Redesigning a nanobody against a SpoVG family protein

A phenylalanine juts from a strand of the target, a SpoVG family protein from an Elusimicrobiota bacterium, with a helix nearby. The binder is a nanobody that meets both strands and helix with its three loops, CDR1 to CDR3. Every structure and binding effect here is computed rather than measured.

Target sequence: MERQKDMLGLETKVRVLREPMAFGSAHLLGFAELVIGGAFVIRDIRILKVGKDGGEAVFVAFPSRRWNGKGEEKKFYDVAFPITAESYRLATASILKAFEEAGAKA

Starting nanobody: QVQLVESGGGLVQAGGSLRLSCAASGSIIYINQMGWYRQAPGKQRELVAAINIADSTKYADSVKGRFTISRDNAKNTVYLQMNSLKPGDTAVYYCNLWEFRHSGTYDYWGQGTQVTVSS

Computed backbone of the complex, before any changes:
Amino acid sequence: MERQKDMLGLETKVRVLREPMAFGSAHLLGFAELVIGGAFVIRDIRILKVGKDGGEAVFVAFPSRRWNGKGEEKKFYDVAFPITAESYRLATASILKAFEEAGAKA
Amino acid sequence: QVQLVESGGGLVQAGGSLRLSCAASGSIIYINQMGWYRQAPGKQRELVAAINIADSTKYADSVKGRFTISRDNAKNTVYLQMNSLKPGDTAVYYCNLWEFRHSGTYDYWGQGTQVTVSS
């Protein structure tokens, strides 16, 4: 039997960029869309490569808005994103697996 | 907000095995990667093994085939099975957790657990 079925009814679609693009201190690798229960879609999910001591890691960045509050550094806050540990894992793992598969076809 | 507690370190003879555990607690929703780093005296901290949320793994060349990282999502715990230990594996082993949220990364580190491999 395959792994546990997706309890949220998630479907993912990934587009891999031909070349990574600079994105602040990270690199943009692609975009994702997440369909929830066949009824809602989250678009403009970014797939980012971020440097770390001893290597790199790939992260899923849900849509965010820049906050320009008085007297503070630039901050971002996510506006459409999973709010439980399980839903975050399911959505993010699904996107990353789809990203890895799309890259493997190249 | 996130606390990491390592266990399982100790003294072992060369050729032996140890299993490290790292339990994460607190507000832990946005886990993207967990892993183990190590640091011997006078050396830079180096990645040993990492596992991301999609279960992709990475290993330092020096430990490939001997160490295995695994994760238990229900317990928010990561394990490092260390087999065929060598004196060169002697180091403090640190658990690391990397979150990504609000377009930013957040690192958390455990206190470290000593692994000493004697000949």
């Amino acid at each position: 039997m395959e792994r546990q079925k997706d309890m949220l009814g998630l479907e993912t679609k990934v587009r891999v960029l031909r070349e990574p693009m600079a994105f602040g201190s990270a690199h943009l690798l692609g975009f994702a869309e997440l369909v929830i229960g066949g009824a809602f879609v989250i678009r403009d999910i970014r797939i980012l490569k971020v440097g770390k001591d001893g290597g790199e890691a790939v992260f899923v960045a849900f849509p965010s808005r820049r906050w320009n509050g008085k007297g503070e550094e630039k901050k971002f806050y996510d506006v459409a994103f999973p709010i439980t540990a399980e839903s975050y894992r399911l959505a993010t793992a699904s996107i990353l697996k789809a990203f890895e598969e799309a890259g493997a076809k190249a | 907000q996130v606390q990491l507690v390592e266990s399982g370190g100790g003294l072992v003879q060369a050729g032996g095995s140890l299993r490290l555990s790292c339990a994460a607690s607190g507000s832990i929703i946005y886990i993207n990667q967990m892993g183990w780093y190590r640091q011997a005296p006078g050396k830079q901290r180096e990645l040993v093994a990492a596992i991301n949320i999609a279960d992709s793994t990475k290993y330092a060349d020096s430990v490939k085939g001997r160490f295995t990282i695994s994760r238990d999502n229900a317990k928010n715990t990561v394990y490092l099975q260390m087999n065929s230990l060598k004196p060169g594996d002697t180091a403090v082993y640190y658990c690391n957790l990397w979150e990504f949220r609000h377009s930013g990364t957040y690192d958390y580190w455990g206190q470290g657990t000593q692994v000493t491999v004697s000949s």

Numbering runs sequentially along each chain, not by an antibody scheme. Every swap is in the nanobody, and each variant is compared with the reference, the best design so far.

1. Problem: Which better describes the variant with isoleucine 28 to phenylalanine, tyrosine 30 to alanine, aspartate 55 to glycine and arginine 101 to serine: a stronger predicted binder than the reference, or a weaker one? Solution: A much weaker one, with no reliable placement on the target. In the reference, CDR1's Tyr30 lies against target Phe81 and Tyr88, while the other swapped residues touch little or nothing. Losing that ring is a plausible cause, though no swap is isolated.

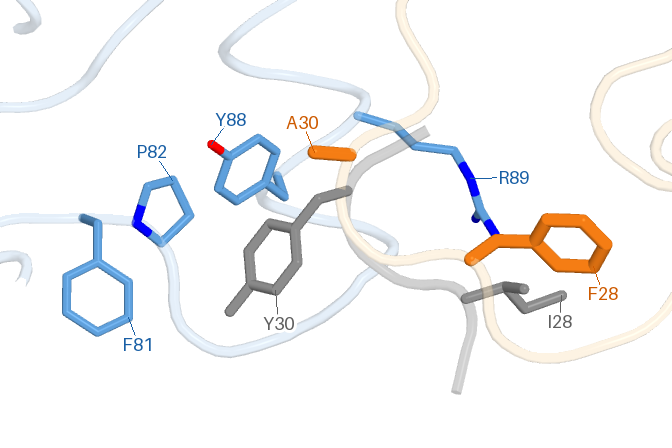
Tyrosine 30 to alanine and isoleucine 28 to phenylalanine near target Phe81 and Tyr88, with old side chains gray, new ones orange and target residues blue. Dashes in these pictures mark polar contacts in a single prediction; the description keeps to bonds found in a majority of the models.

2. Problem: Is predicted binding preserved, improved or reduced following tyrosine 30 to leucine, asparagine 32 to isoleucine and phenylalanine 100 to tyrosine? Solution: Greatly reduced, and the pose is uncertain. Isoleucine cannot supply the side-chain hydrogen bonding that probably links CDR1's Asn32 to target Tyr88. CDR3's Phe100 rests among target Leu48, Phe59, Val60 and Ala61, a greasy patch that may not welcome a hydroxyl.

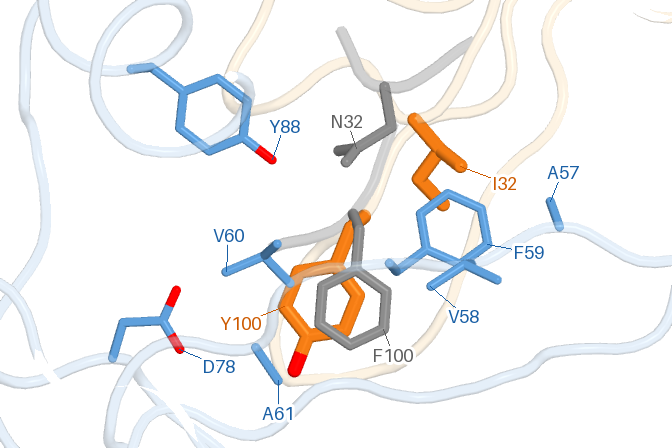
Phenylalanine 100 to tyrosine and asparagine 32 to isoleucine, overlaid on the reference pose near target Phe59, Ala61 and Tyr88.

3. Problem: Should I prioritize glutamine 33 to tyrosine with tryptophan 98 to glutamine when choosing which binders to make? Solution: No; predicted binding falls steeply, and no dependable complex emerges. CDR3's Trp98 covers target Lys52, Ala57 and Phe59, and glutamine probably cannot replace its broad ring. Tyrosine might also crowd target Ala57, which CDR1's Gln33 only grazes.

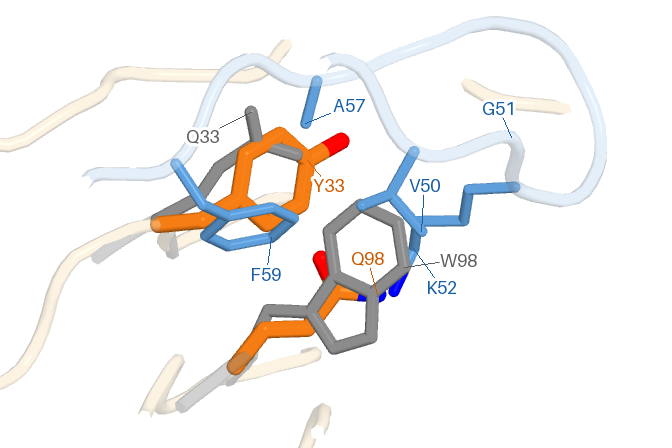
Tryptophan 98 to glutamine and glutamine 33 to tyrosine, overlaid on the reference pose near target Lys52, Ala57 and Phe59.

4. Problem: What consequence do alanine 54 to glycine, phenylalanine 100 to valine and threonine 105 to serine have for predicted binding? Solution: It becomes weaker. Each swap trims a side chain. CDR2's Gly54 only skims target Leu96 and Lys97, where alanine sat snugly. In CDR3, Val100 reaches only target Phe59, Ser105 lets go of target Val50 and Phe59, and His102 loses its hydrogen bonds to target Asp78. Thinner nonpolar coverage probably outweighs the contacts gained elsewhere.

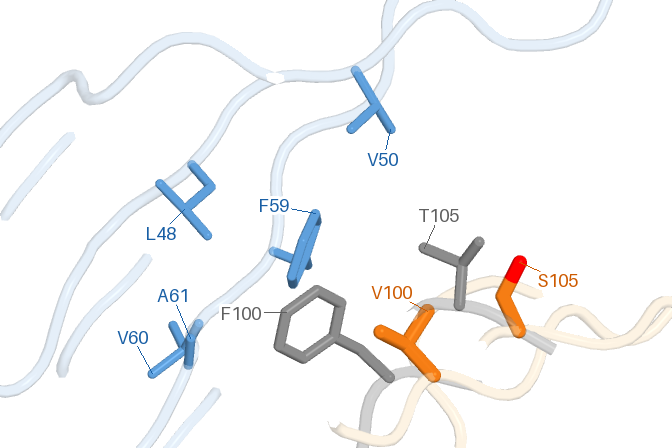
Phenylalanine 100 to valine and threonine 105 to serine beside target Leu48, Val50 and Phe59.

5. Problem: Which better describes the variant with tyrosine 30 to valine, asparagine 32 to arginine, alanine 54 to glutamine and asparagine 96 to aspartate: stronger in predicted binding, or weaker? Solution: Far weaker, with no trustworthy pose. The Tyr30 ring is gone, and long polar side chains replace compact ones facing target Phe59, Tyr88 and Leu96. Aspartate could in principle pair with target Lys52, the hydrogen-bond partner of CDR3's Asn96, but any benefit is hidden.

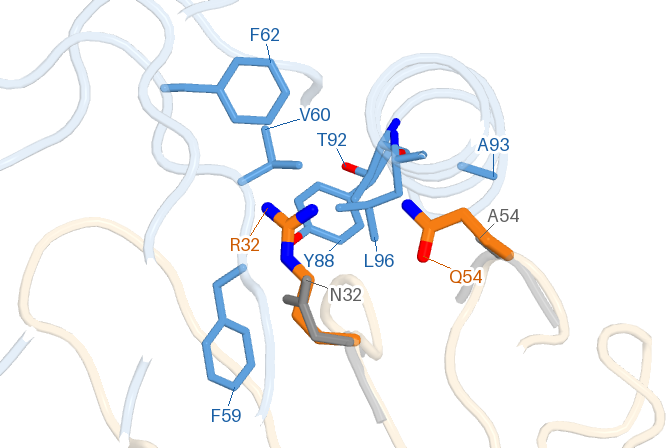
Asparagine 32 to arginine and alanine 54 to glutamine, overlaid on the reference pose near target Phe59, Tyr88 and Leu96.

6. Problem: Is predicted binding preserved, improved or reduced following phenylalanine 100 to tryptophan and histidine 102 to aspartate? Solution: Sharply reduced. Trp100 keeps most of the greasy patch but misses target Val60. Asp102 retains the backbone hydrogen bonds to target Asp78, yet leaves target Tyr77 and brings its negative charge close to Asp78. Repulsion is a likely contributor, although the larger ring may share the blame.

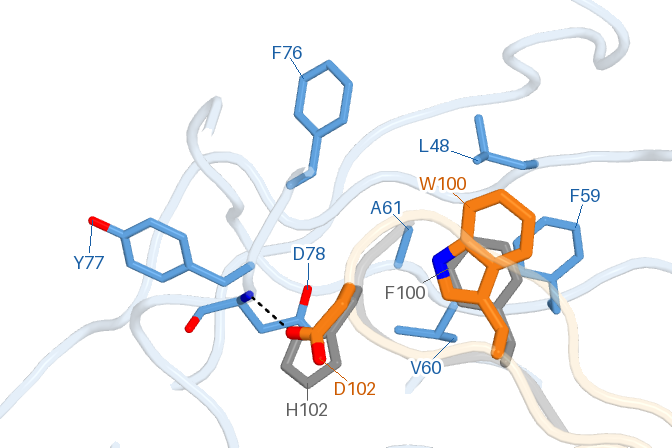
Phenylalanine 100 to tryptophan and histidine 102 to aspartate beside target Phe59, Tyr77 and Asp78.

7. Problem: Should I prioritize isoleucine 53 to phenylalanine, alanine 54 to phenylalanine, aspartate 55 to tryptophan and serine 103 to asparagine? Solution: No; expected binding drops heavily, and the docking is unresolved. CDR2's Ile53 sits against Tyr88, Arg89 and Thr92 of the target helix, with Ala54 beside it, so a run of large rings may not fit. CDR3's Ser103 hydrogen bond to target Ser64 is also at risk.

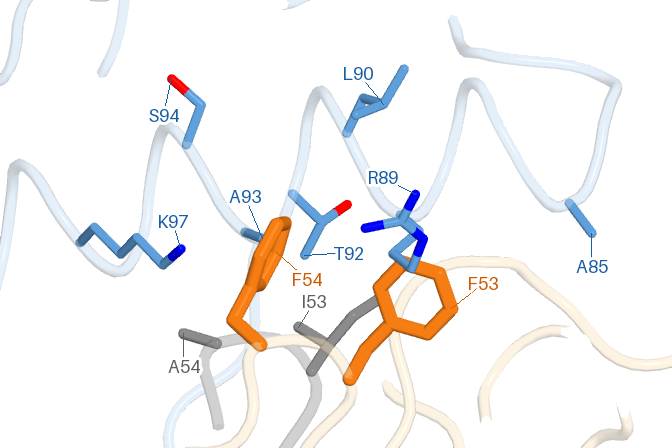
Alanine 54 and isoleucine 53, each to phenylalanine, overlaid on the reference pose near target Arg89, Thr92 and Ala93.

8. Problem: What consequence do alanine 54 to glutamine, asparagine 96 to leucine and phenylalanine 100 to leucine have for predicted binding? Solution: It becomes much weaker, with no settled pose. Leu96 in the nanobody has no polar side chain to offer target Lys52, and Gln54 may crowd the helix. Leu100 stays greasy but lacks the flat ring that may suit target Phe59.

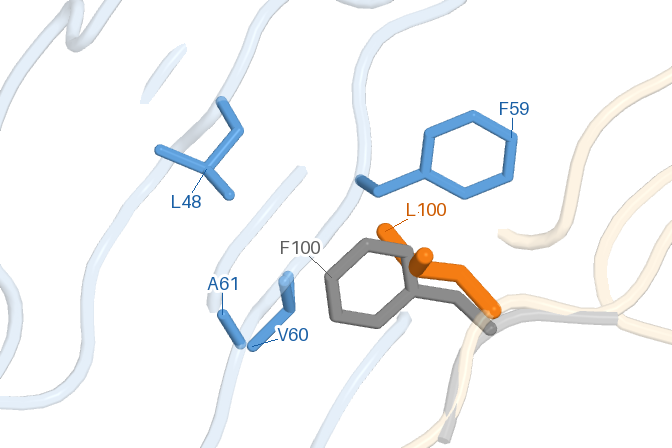
Phenylalanine 100 to leucine, overlaid on the reference pose near target Leu48, Phe59 and Ala61.

9. Problem: Which better describes the variant with tyrosine 30 to histidine, asparagine 32 to glycine and asparagine 52 to glycine: a stronger predicted binder, or a weaker one? Solution: A far weaker one that cannot be placed reliably. Both CDR1 residues that meet target Tyr88 change, while CDR2's Asn52 only brushes the helix. The glycines remove side chains and may also loosen both loops.

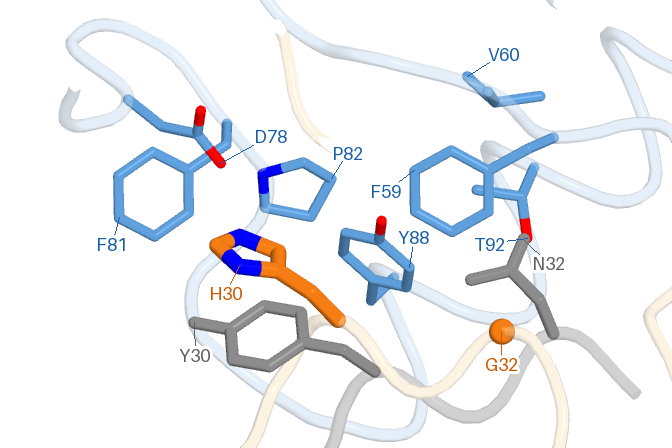
Tyrosine 30 to histidine and asparagine 32 to glycine near target Phe59, Phe81 and Tyr88.

10. Problem: Is predicted binding preserved, improved or reduced following isoleucine 29 to tryptophan, isoleucine 53 to asparagine, alanine 54 to lysine and aspartate 107 to glutamine? Solution: Greatly reduced, leaving the pose in doubt. Trp29 adds bulk where CDR1 meets target Thr84, Asn53 turns a nonpolar contact polar, and Lys54 may repel target Lys97. CDR3's salt bridge from Asp107 to target Lys52 also goes. These effects cannot be separated.

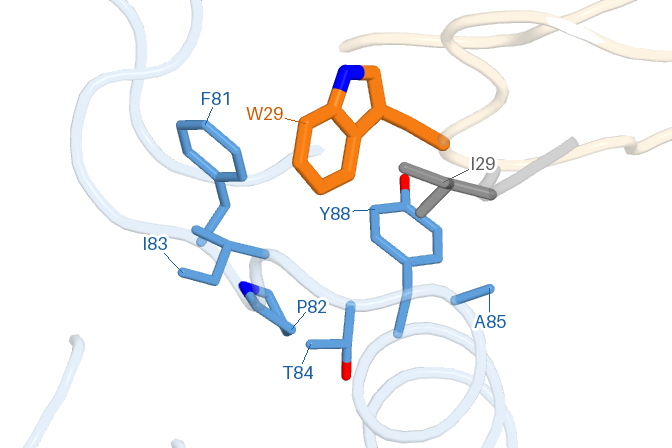
Isoleucine 29 to tryptophan near target Thr84, Ala85 and Tyr88.

11. Problem: Should I prioritize isoleucine 53 to histidine with aspartate 55 to threonine? Solution: No; predicted binding falls a long way, without a credible pose. Asp55 has no lasting contact with the target, so suspicion falls on position 53, where a polar ring may fit the helix less well than isoleucine does.

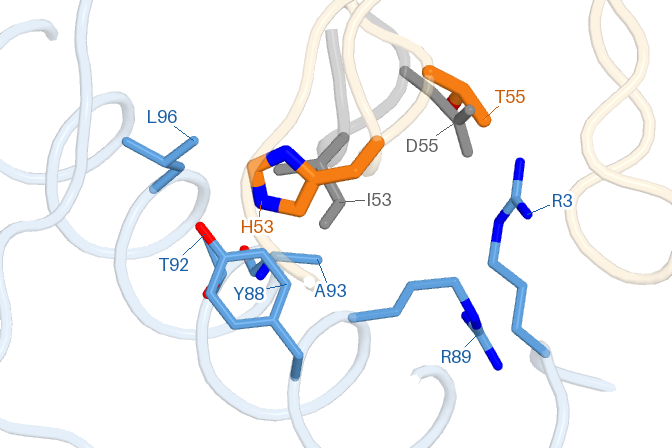
Isoleucine 53 to histidine and aspartate 55 to threonine, overlaid on the reference pose near target Tyr88, Arg89 and Thr92.

12. Problem: What consequence do glycine 104 to arginine and aspartate 107 to alanine have for predicted binding? Solution: It becomes stronger, and this variant is the new reference. The swapped CDR3 residues do not explain why: Arg104, like glycine, makes no steady contact, and Ala107 gives up the salt bridge to target Lys52. The gain may be indirect, as Asn32 and Gln33 now hydrogen-bond to the backbone of target Val58 and Glu56, although Ile29 and His102 lose contacts.

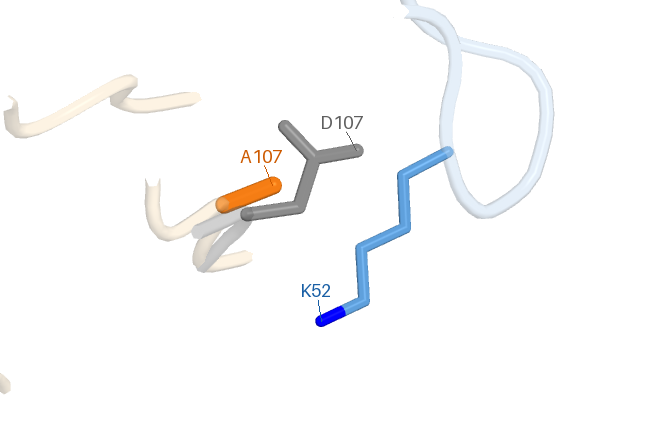
Aspartate 107 to alanine beside target Lys52, with the old binder overlaid on the new pose.

13. Problem: Which better describes the variant with glutamate 99 to glycine, threonine 105 to serine and alanine 107 to aspartate: stronger in predicted binding, or weaker? Solution: Stronger, so all three CDR3 swaps carry forward. Asp107 restores the salt bridge, Ser105 keeps threonine's contact with target Phe59, and Gly99 lightly touches that ring. Tyr30 also gains contacts with target Phe81 and Pro82. Removing a glutamate that had no steady partner may help the loop settle.

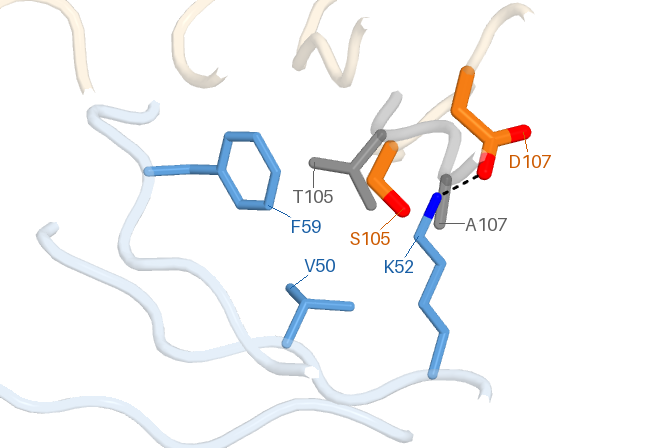
Threonine 105 to serine and alanine 107 to aspartate beside target Val50, Lys52 and Phe59.

14. Problem: Is predicted binding preserved, improved or reduced following isoleucine 28 to threonine, histidine 102 to asparagine and serine 105 to threonine? Solution: Preserved, and the reference stays. Position 28 remains clear of the target, and Thr105 adds target Val50 without evident benefit. Like histidine in this reference, Asn102 touches target Tyr77 and forms backbone hydrogen bonds with target Asp78, so a neutral polar residue seems to suffice.

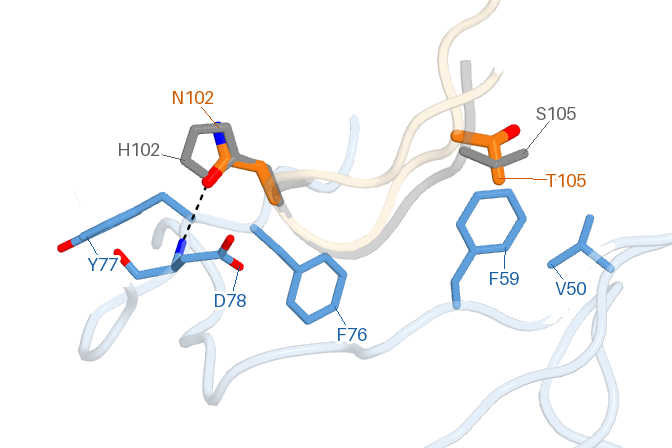
Histidine 102 to asparagine and serine 105 to threonine beside target Val50, Phe59, Tyr77 and Asp78.

15. Problem: Should I prioritize isoleucine 53 to phenylalanine, asparagine 96 to leucine, glycine 99 to tryptophan and histidine 102 to leucine? Solution: No; computed binding falls drastically, and no convincing complex forms. Leucines replace polar residues facing target Lys52 and Asp78, while large rings may crowd the helix and target Phe59. Added grease alone does not appear to help.

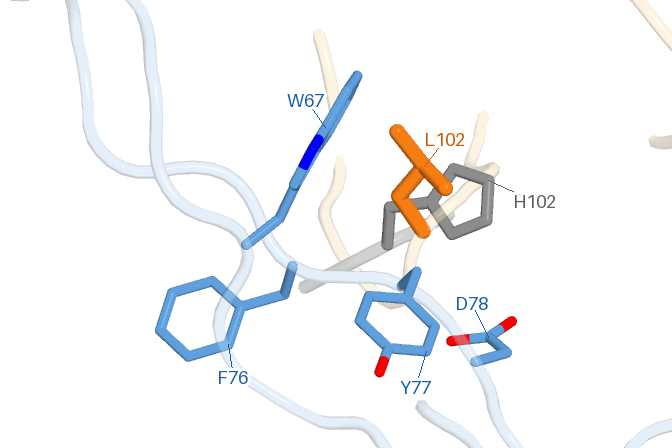
Histidine 102 to leucine near target Phe76, Tyr77 and Asp78.

16. Problem: What consequence do tyrosine 30 to asparagine, asparagine 52 to tryptophan, isoleucine 53 to threonine and serine 103 to glycine have for predicted binding? Solution: It becomes weaker, and the nanobody shifts. Trp52 trades asparagine's hydrogen bond to target Glu100 for contact with target Lys52, Ala57 and Phe59. Asn30 loses target Phe81, Thr53 loses target Arg89, and Gly103 leaves target Ser64 and Phe76. The new ring apparently cannot repay these losses.

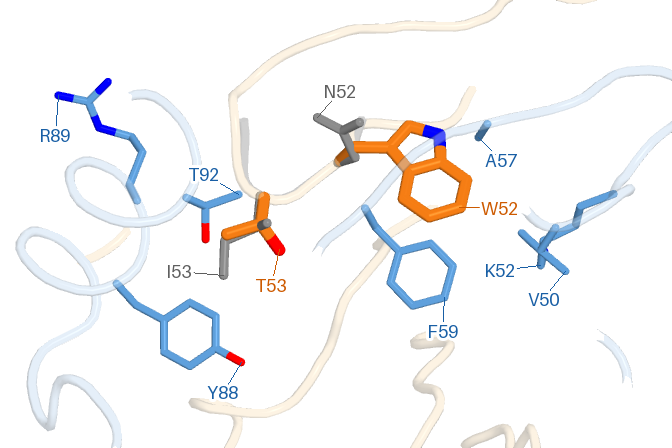
Isoleucine 53 to threonine and asparagine 52 to tryptophan near target Phe59, Tyr88 and Thr92, with the old binder overlaid on the new pose.

17. Problem: Which better describes the variant with isoleucine 29 to serine and lysine 58 to asparagine: a stronger predicted binder, or a weaker one? Solution: A much weaker one. Ser29 keeps target Ala85 but loses target Tyr88, and neighboring Tyr30 comes away from target Phe81, Pro82 and Tyr88. CDR2's Asn58 forfeits only a faint touch on target Glu56, which suggests that Ile29 helps seat CDR1.

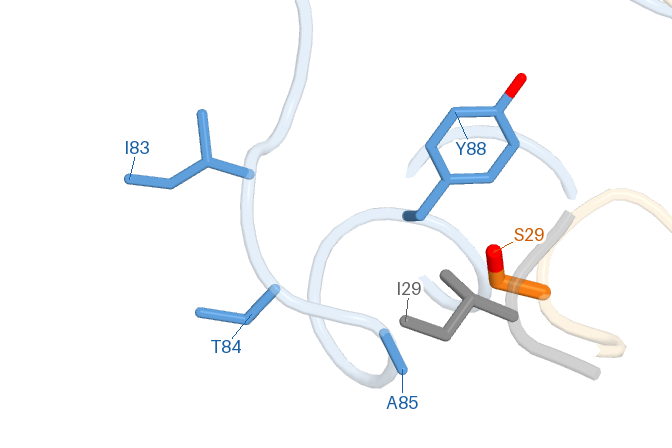
Isoleucine 29 to serine beside target Ala85 and Tyr88.

18. Problem: Is predicted binding preserved, improved or reduced following isoleucine 28 to threonine, histidine 102 to asparagine, serine 103 to glycine and aspartate 107 to alanine? Solution: Improved, and all four swaps are kept. Asn102 holds the backbone bonds to target Asp78, but Gly103 drops the bond to target Ser64 and Ala107 drops the salt bridge. Thr28 touches nothing steadily. CDR1 rearranges, with Tyr30 meeting target Ala85 and Arg89 and Ile31 meeting Ala85 as Ile29 withdraws. That reseating may explain what the swapped residues' own contacts do not.

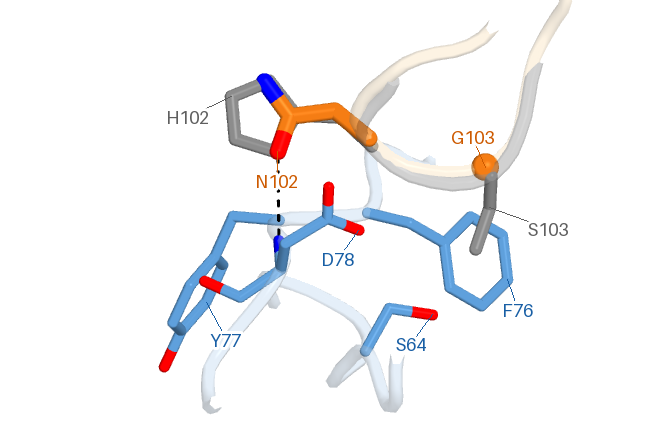
Histidine 102 to asparagine and serine 103 to glycine beside target Ser64, Phe76 and Asp78.

Variant 18 is the best overall, with a confidently modelled interface and far better predicted binding than the start. It carries Thr28, Gly99, Asn102, Gly103, Arg104, Ser105 and Ala107.

Final nanobody: QVQLVESGGGLVQAGGSLRLSCAASGSTIYINQMGWYRQAPGKQRELVAAINIADSTKYADSVKGRFTISRDNAKNTVYLQMNSLKPGDTAVYYCNLWGFRNGRSYAYWGQGTQVTVSS

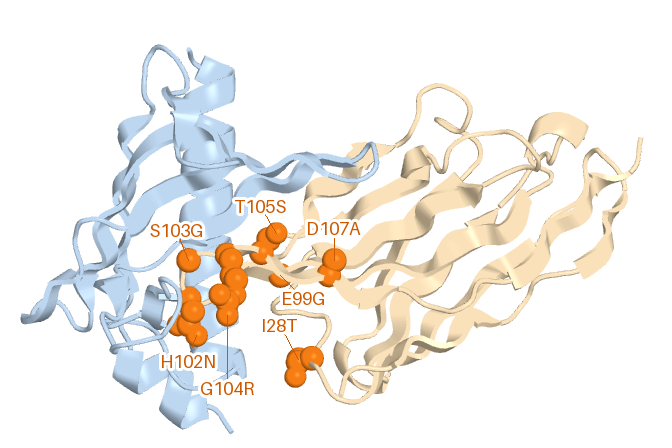
The final complex, with the target pale blue, the nanobody pale orange and side chains that differ from the start as orange spheres.

On the target's strands, the predictions favor aromatic cover around Phe59, supplied by the nanobody's Trp98 and Phe100. Along the target helix, they favor the nanobody's Tyr30 and Ile31 near Ala85 and Arg89, followed by the compact nonpolar pair Ile53 and Ala54, with Ile29 possibly supporting CDR1. Polar contacts complete the interface: nanobody Asn52 and Ser56 with target Glu100, nanobody Gln33 and Lys58 with target Glu56, and a neutral polar residue at position 102 pairing through the backbone with target Asp78. The salt bridge to target Lys52 appears optional, since improvements come both with and without it.

Because the swaps come in groups, the cautions are inferences. The predictions disfavor replacing the nanobody's rings at 30, 98 and 100, putting bulky or polar residues at 53 and 54, and placing a negative charge beside target Asp78. They favor keeping that core and adjusting the CDR3 positions around it.